The target is a calycin-like domain-containing protein from Bacteroides heparinolyticus.

Target sequence: MIPAAKSIAGSYKGDIKCVVGKSESTFENIAFSLAAPNDATVDITVGTFGNPPMAVPAFTVKGVKVTGTDGAYALPATEFSGTTDAGKKYSGTLQGTFAQEKLIVQIKLQYGAMPMPLICTFTGMKQK

Starting binder sequence: QKKFDFDLFLYPYKKGDYYYLKIIIKRKNKGKIEMKITVEFTSKDDMIELKNELIDETDRLKNQ

The predicted pose of the binder on its target:
């Protein structure tokens, strides 16, 4: 039996749909990278998405729990915060599911001076 | 020289009790709109803060 975190670790490519208030945008070919430093959690690196100067630079959410067995896994909500290299503060929650090599991640992101959260959904496939 | 290939248009305005920032991002070489969003604020200072953040980021990208 391969541990849950190790089972989903890897690189992913897909689309991220972002809702900001009443506006919706989709960004294609976004990279998510999942590293499994132990059997129970992954660190998720969210690749840069969006259009400059409103792009969100890459950031990492550490300690995301992975539950489930036999190819069907859940990522219960994990709260996160940080500061980008340019000094922008961010925070939010991340949760998701994995099945059949497809990762779906929902992120509620407070970013910089935006007055409302970015509600983002990543849908991507595990890369070989 | 990297990725400075856009034009940024910022239109602050007030309507009723709210402040707005209309944000338009166009690709320089094609003139196509890459993003068009209007953000609502209850505070003029919060609206100006986002406006300045976008200007500062644009300047940072120009100087890379």

All structures and binding outcomes here are computed, and none has been tested by experiment.

Does Phe6→Tyr/Ile23→Val/Glu57→Asp leave the binder with better or worse predicted binding than the starting design?

Result: Far worse. In the starting binder, Phe6 on strand 1 rests against target Pro52 and Pro53, Ile23 on strand 2 meets target Met54, and Glu57 on the helix touches target Pro53 and forms a salt bridge with target Lys88. The mutant cannot be placed reliably on the target, so no contact explains the loss. The starting design stays.

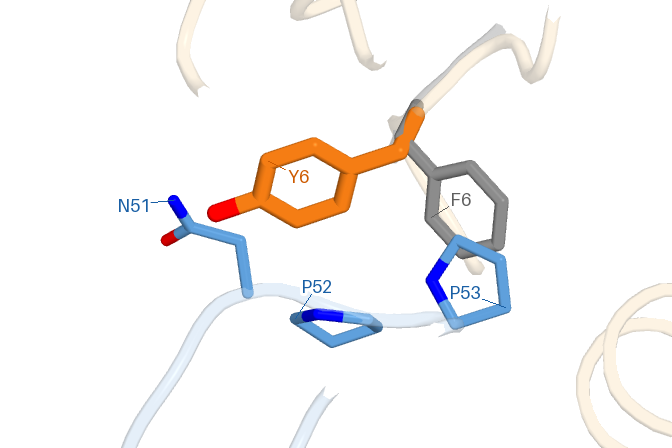
Binder Phe6→Tyr, with the old side chain in gray, the new one in orange, and target Asn51, Pro52 and Pro53 in blue. Here and below, any dashes link polar atoms that lie close in one sampled model; the text counts only contacts that most of the models share.

Does the Glu34→Leu/Met35→Gln/Val39→Leu mutant lose predicted affinity for the target?

Result: No, it is predicted to gain affinity. All three changes lie on binder strand 3. Leu34 keeps a backbone hydrogen bond to target Asn51, and position 35 trades contact with target Met54 for another hydrogen bond to that asparagine. The longer Leu39 meets target Met114 and Pro115, where valine met Pro115 and Met116. Binder Glu53 also gains a salt bridge to target Lys88. Amide pairing and a better nonpolar fit may both help, though neither is isolated. All three changes are carried forward.

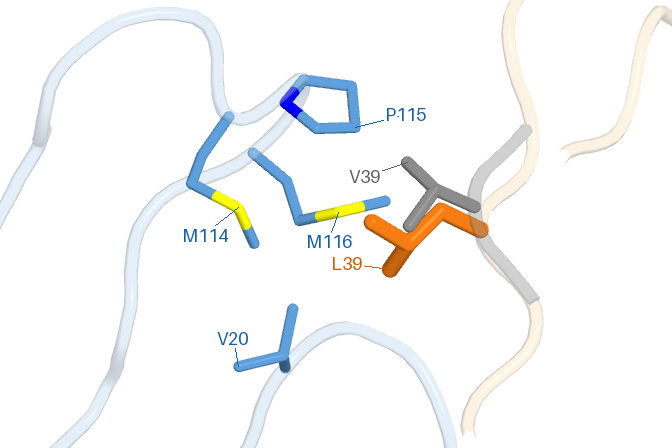
Binder Val39→Leu beside target Val20, Met114, Pro115 and Met116.

Would Thr38→His/Phe41→Trp/Leu61→Phe be worth keeping in the binder?

Result: No, predicted binding falls far below that of the best design so far. On strand 3, His38 makes a backbone hydrogen bond to target Ser23, which threonine only grazed, and Trp41 retains contact with target Pro115. On the helix, Phe61 lies more firmly against target Pro52. However, binder Ile37 loses target Met54, and the salt bridge to target Lys88 passes from binder Glu53 to Glu57. The bulkier side chains may shift the fit unfavorably.

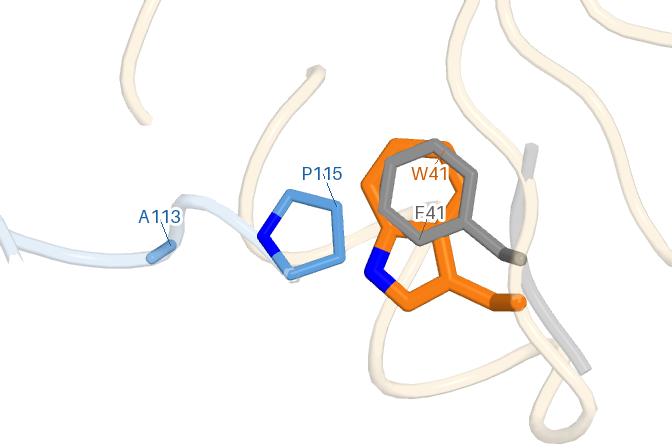
Binder Phe41→Trp beside target Ala113 and Pro115.

Is Phe6→Met/Phe41→Trp/Leu54→Ala predicted to make a better or a worse binder?

Result: A worse one. Binder Phe6 and the helix residue Leu54 together cover target Pro52, Pro53 and Met54, whereas Met6 and Ala54 only skim them. Trp41 still meets target Pro115. Despite some new contacts along strand 3, binder Ile25 loses target Pro53, and binder Ile37 loses target Val20 and Ser23. Thinner nonpolar cover over the target's proline loop is a plausible cause.

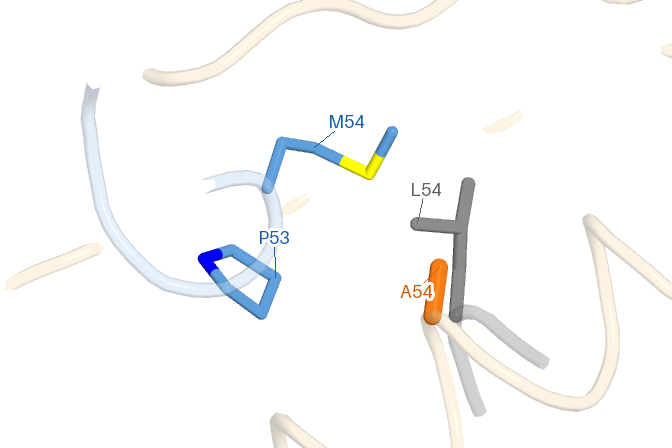
Binder Leu54→Ala beside target Pro53 and Met54.

Compared with the best design so far, does the Glu57→Asp mutant have improved predicted binding?

Result: No, predicted binding declines. Binder Glu57 lies against target Pro53; the shorter aspartate gives up that contact and forms a salt bridge with target Lys88. Along the helix, Leu61 gains target Pro53 while Leu54 loses target Met54. Since the charge is unchanged, glutamate's extra reach probably matters here.

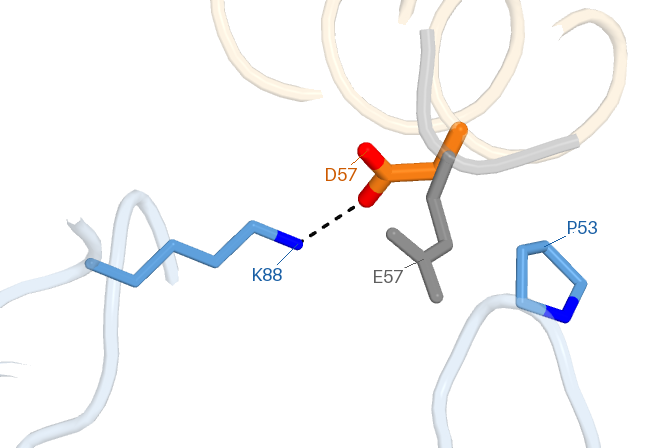
Binder Glu57→Asp beside target Pro53 and Lys88.

Should I expect Ile37→Lys/Leu39→Val/Glu40→Trp in the binder to boost binding?

Result: No, expect about the same binding. On strand 3, Lys37 keeps target Val20 and Met54, presumably through its hydrocarbon stem, but loses Ser23. Val39 loses target Met114, while Trp40 spreads over target Gly21, Lys22 and Met116, where glutamate made little contact. Binder Gln35 gains contacts, but Glu53 loses its salt bridge and Leu54 parts from target Met54. Gains and losses may cancel, and the changes are not kept.

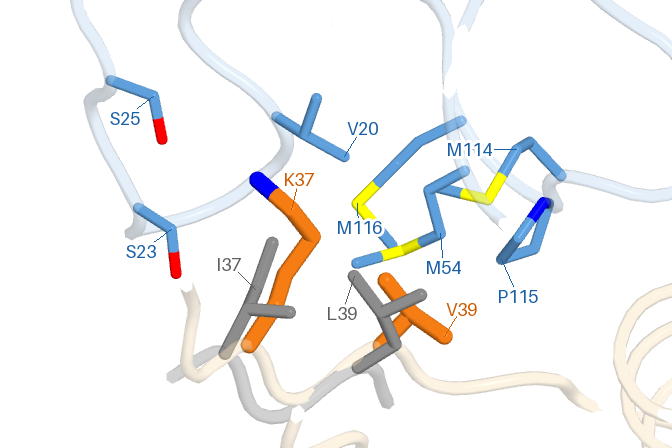
Binder Ile37→Lys/Leu39→Val with target residues including Val20, Ser23, Met54, Met114 and Pro115.

Does Leu34→Tyr leave the binder with better or worse predicted binding than the best design so far?

Result: Worse. Binder Leu34 hydrogen-bonds through its backbone to target Asn51, but Tyr34 has no lasting contact with the target. A new contact between binder Phe4 and target Pro52 does not make up the difference. The large ring may displace the strand, which is one way a side chain can disrupt a backbone bond.

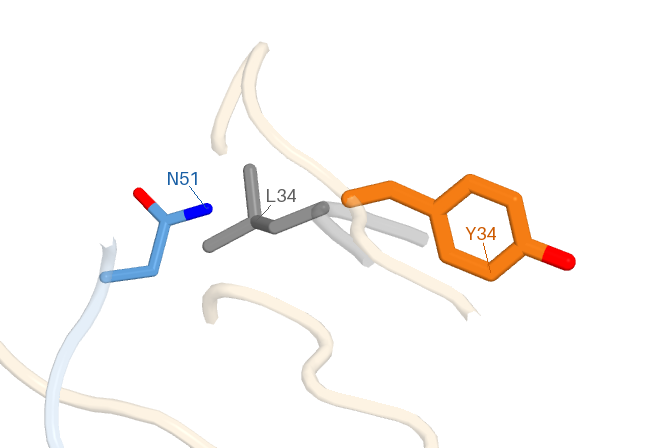
Binder Leu34→Tyr beside target Asn51.

Does the Thr42→Lys mutant lose predicted affinity for the target?

Result: No, its computed affinity rises. Position 42 sits in a binder loop, and neither side chain touches the target consistently. The salt bridge from binder Glu53 to target Lys88 disappears, so the contacts do not explain the gain. Lys42 is carried forward.

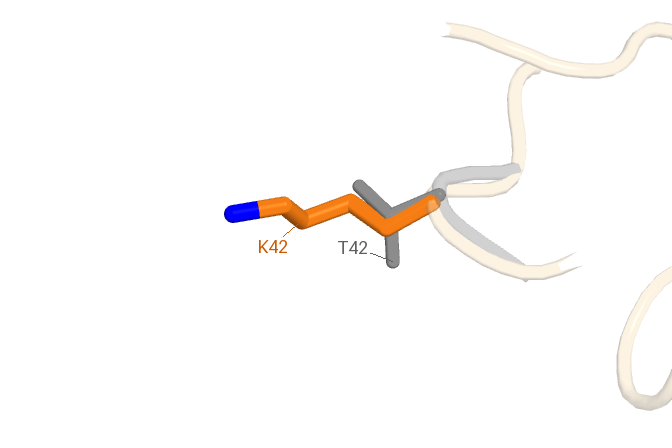
Binder Thr42→Lys, with no target residue near enough to draw.

Would Phe4→Tyr/Ser43→Thr/Asp59→Asn be worth keeping in the binder?

Result: Yes, predicted binding improves. Binder positions 4 and 43 lie in loops and position 59 in the helix, and none holds a stable target contact before or after. Again the contacts offer no explanation, and no single change can take the credit. All three join the best design so far.

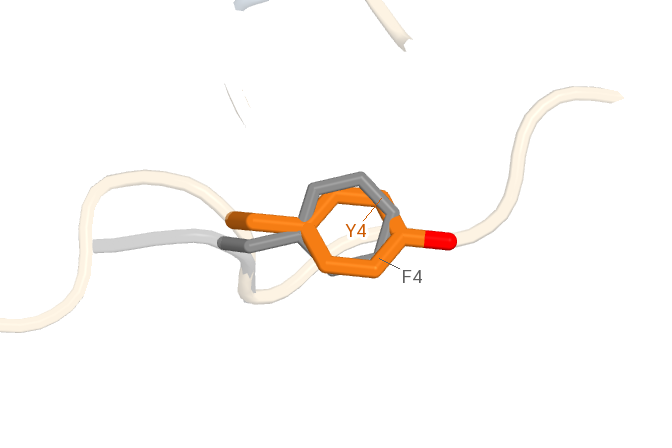
Binder Phe4→Tyr, with no target residue close enough to show.

Is Phe6→Asp/Ile25→Thr/Arg60→Lys predicted to make a better or a worse binder?

Result: A much worse one. Asp6 loses the ring's contacts with target Pro52 and Pro53. On strand 2, Ile25 sat against target Asn51, Pro53 and Met54, while Thr25 merely brushes the two prolines. Lys60 on the helix loses a faint contact with target Ala86, and binder Gln35 loses its hydrogen bond to target Asn51. Small polar or charged side chains probably suit this largely nonpolar target loop poorly.

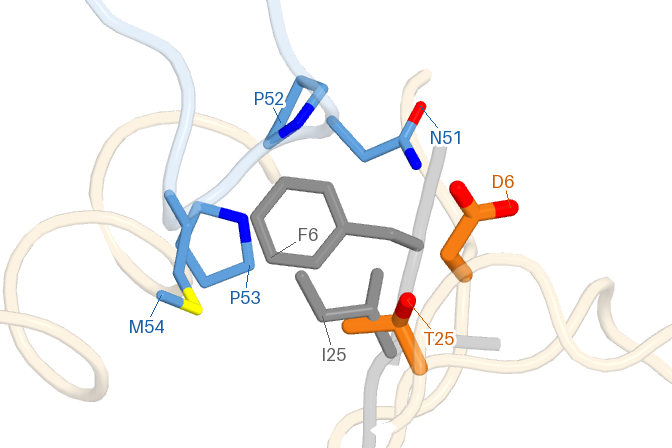
Binder Phe6→Asp/Ile25→Thr beside target Asn51, Pro52, Pro53 and Met54.

Compared with the best design so far, does the Phe6→Leu/Leu34→Thr/Glu40→Trp mutant have improved predicted binding?

Result: No, modelled binding declines. Leu6 only grazes the target loop that phenylalanine covered, and Thr34 lacks the backbone hydrogen bond to target Asn51. Trp40 reaches target Gly21 and Met116, and strand 3 adds hydrogen bonds to target Ser23 and Ser25, but binder Ile25 and Glu53 both shed contacts. The losses around the target's proline loop may outweigh these additions.

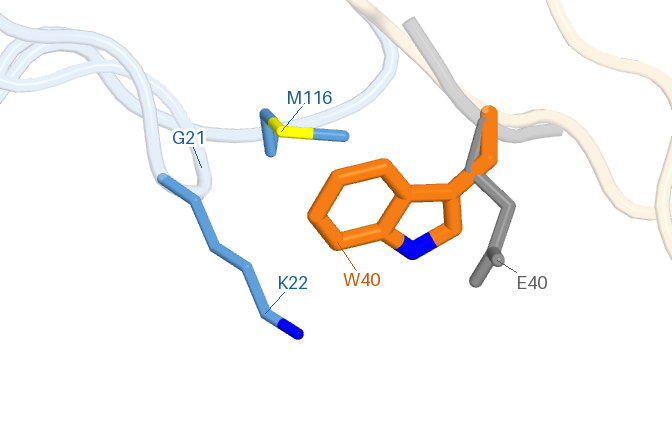
Binder Glu40→Trp beside target Gly21, Lys22 and Met116.

Should I expect Ile25→Tyr/Gln35→Lys/Leu39→Val in the binder to boost binding?

Result: No, expect a steep decline. Before the changes, binder Ile25 fits against target Asn51, Pro53 and Met54, Gln35 hydrogen-bonds to target Asn51, and Leu39 meets target Met114 and Pro115. The mutant has no dependable bound arrangement, so its contacts are unknown. Crowding by tyrosine and loss of the glutamine amide are only possibilities.

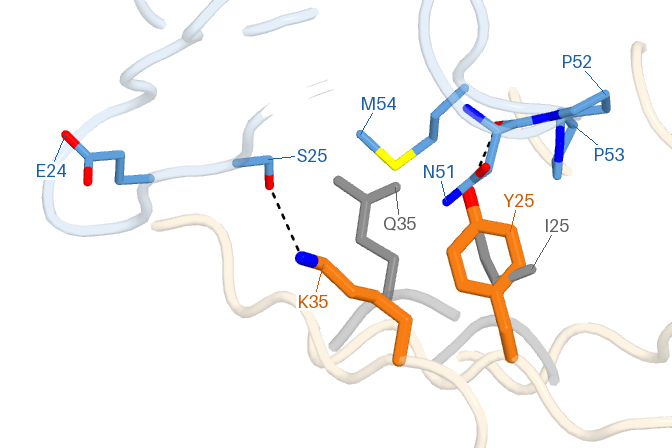
Binder Ile25→Tyr/Gln35→Lys with target Glu24, Ser25 and Asn51 through Met54.

Does Ile37→Val/Phe41→Trp/Glu53→Gly leave the binder with better or worse predicted binding than the best design so far?

Result: Worse. On the binder helix, Glu53 touches target Lys88, Gly112 and Ala113 and hydrogen-bonds to that alanine's backbone. Glycine does none of this and also tends to destabilize helices. The smaller Val37 keeps target Ser23 but loses Val20 and Met54, while Trp41 stays on target Pro115. Either shortened side chain could be responsible, as could tryptophan, which has appeared at position 41 only in mutants that fare worse.

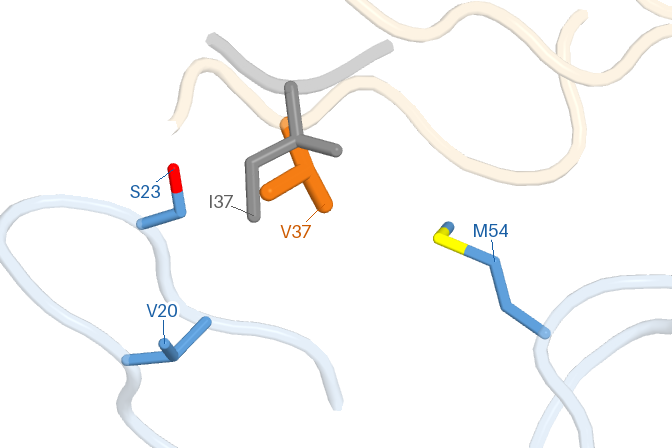
Binder Ile37→Val beside target Val20, Ser23 and Met54.

Does the Glu49→Asp mutant lose predicted affinity for the target?

Result: No, predicted affinity is about preserved. Glu49 on the binder helix rests against target Ala113, which the shorter aspartate scarcely reaches. This contact seems to contribute little, in contrast to binder position 57, where the same shortening is costly. The best design so far keeps Glu49.

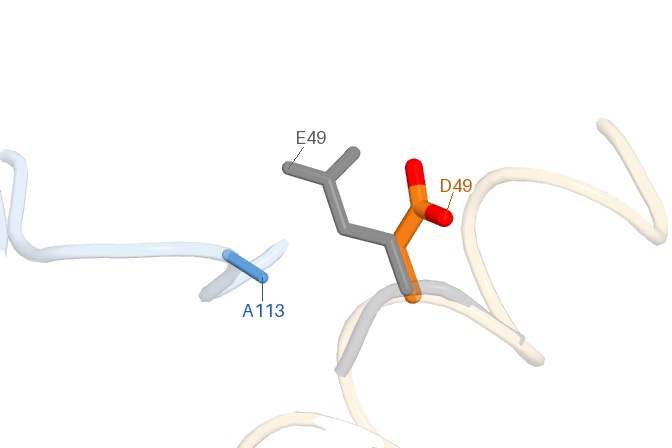
Binder Glu49→Asp beside target Ala113.

Would Ile25→Met/Ile37→Leu/Leu39→Met be worth keeping in the binder?

Result: No, predicted binding drops sharply. Met25 touches the same target residues as isoleucine. Leu37 keeps target Met54 but loses Val20 and Ser23, while Met39 adds target Val20 to its contacts. Binder Gln35 gains a hydrogen bond to target Ser25, but Leu34 loses its backbone bond to target Asn51. These shifts only partly explain so large a drop. All three side chains remain nonpolar, which suggests that shape matters, perhaps including isoleucine's strand-favoring branch near the backbone.

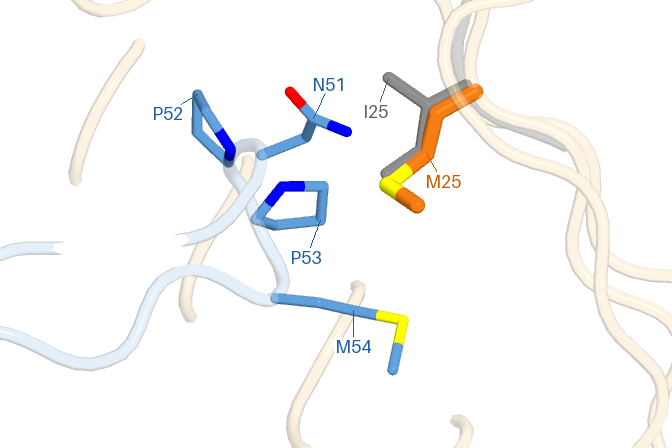
Binder Ile25→Met beside target Asn51, Pro52, Pro53 and Met54.

Is Ile25→Gln/Glu57→Leu/Leu61→Met predicted to make a better or a worse binder?

Result: A far worse one. Gln25 hydrogen-bonds to the backbone of target Pro52 and keeps Met54, but gives up target Asn51 and Pro53. Leu57 retains target Pro53 yet cannot form the salt bridge to target Lys88 that Glu57 makes in the best design so far. Met61 settles against target Pro52 and Pro53. Despite gains elsewhere, binder Phe6 loses target Pro52, and both Leu34 and Gln35 lose their hydrogen bonds to target Asn51. A disturbed fit around that asparagine may be much of the cost.

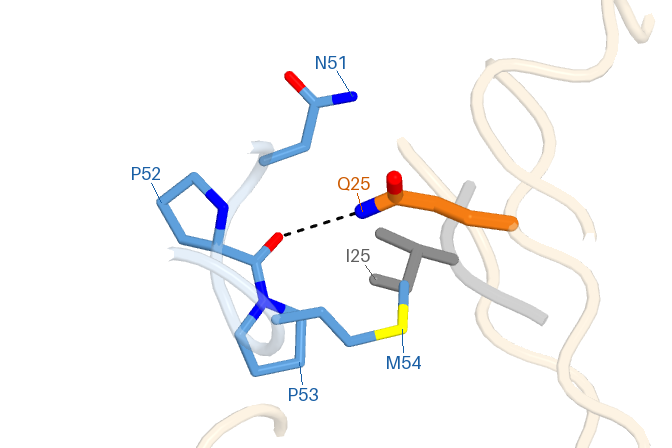
Binder Ile25→Gln beside target Asn51, Pro52, Pro53 and Met54.

Compared with the best design so far, does the Phe6→Tyr/Leu34→Val/Glu49→Asp mutant have improved predicted binding?

Result: No, predicted binding is on a par. Tyr6 keeps target Pro52, though not Pro53. Val34 preserves the backbone hydrogen bond to target Asn51 and also nestles against it, while Asp49 again just brushes target Ala113. Retaining an aromatic ring and the backbone bond may be why this mutant is tolerated. Its changes are not carried forward.

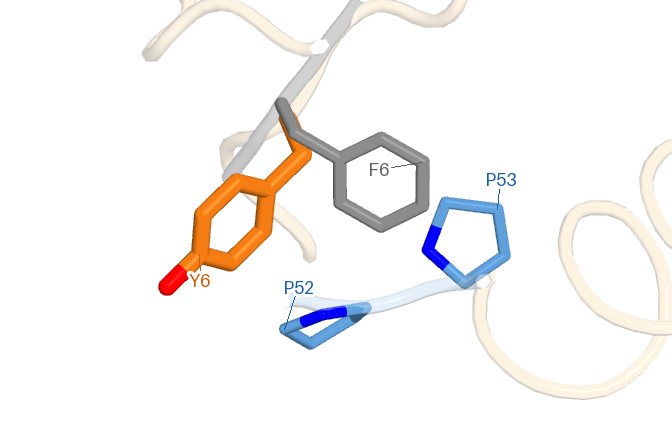
Binder Phe6→Tyr beside target Pro52 and Pro53.

The best design overall carries Phe4→Tyr/Glu34→Leu/Met35→Gln/Val39→Leu/Thr42→Lys/Ser43→Thr/Asp59→Asn. It is predicted to bind far better than the starting design, and its interface is modelled with confidence.

Final binder sequence: QKKYDFDLFLYPYKKGDYYYLKIIIKRKNKGKILQKITLEFKTKDDMIELKNELIDETNRLKNQ

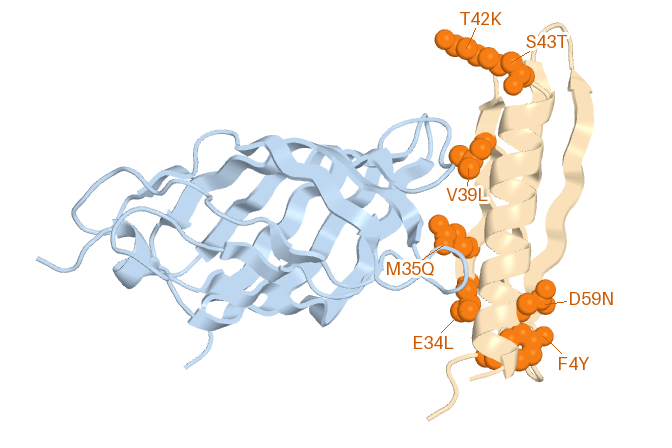
The whole final complex, with the target in pale blue, the binder in pale orange, and side chains that differ from the start as orange spheres.

The predictions favor a close nonpolar fit around the target loop from Asn51 to Met54. On the binder, that means an aromatic ring at position 6, isoleucine at 25 and leucine at 54, supported by Leu8 and Ile23. They also favor hydrogen bonds to target Asn51 from binder Gln35 and from the backbone of position 34, where leucine or valine serves.

Along the target stretch from Gly112 to Pro115, the favored binder places nonpolar Leu39, Phe41 and Leu50, with Glu53 bonding to the backbone of target Ala113. Binder position 57 prefers glutamate, which can reach both target Pro53 and Lys88, and position 37 appears to need a side chain spanning target Val20 and Met54. Binder position 49 tolerates aspartate. Lys42 and the Tyr4/Thr43/Asn59 set improve the binder's predictions for reasons the contacts do not reveal.

The clearest binder changes to avoid are aspartate at 57 and tyrosine at 34, each of which lowers predicted binding alone. With less certainty, because they come only in combinations, the predictions also disfavor replacing Ile25, removing the ring at 6, placing tryptophan at 41, and trimming away the side chains at 53 and 54.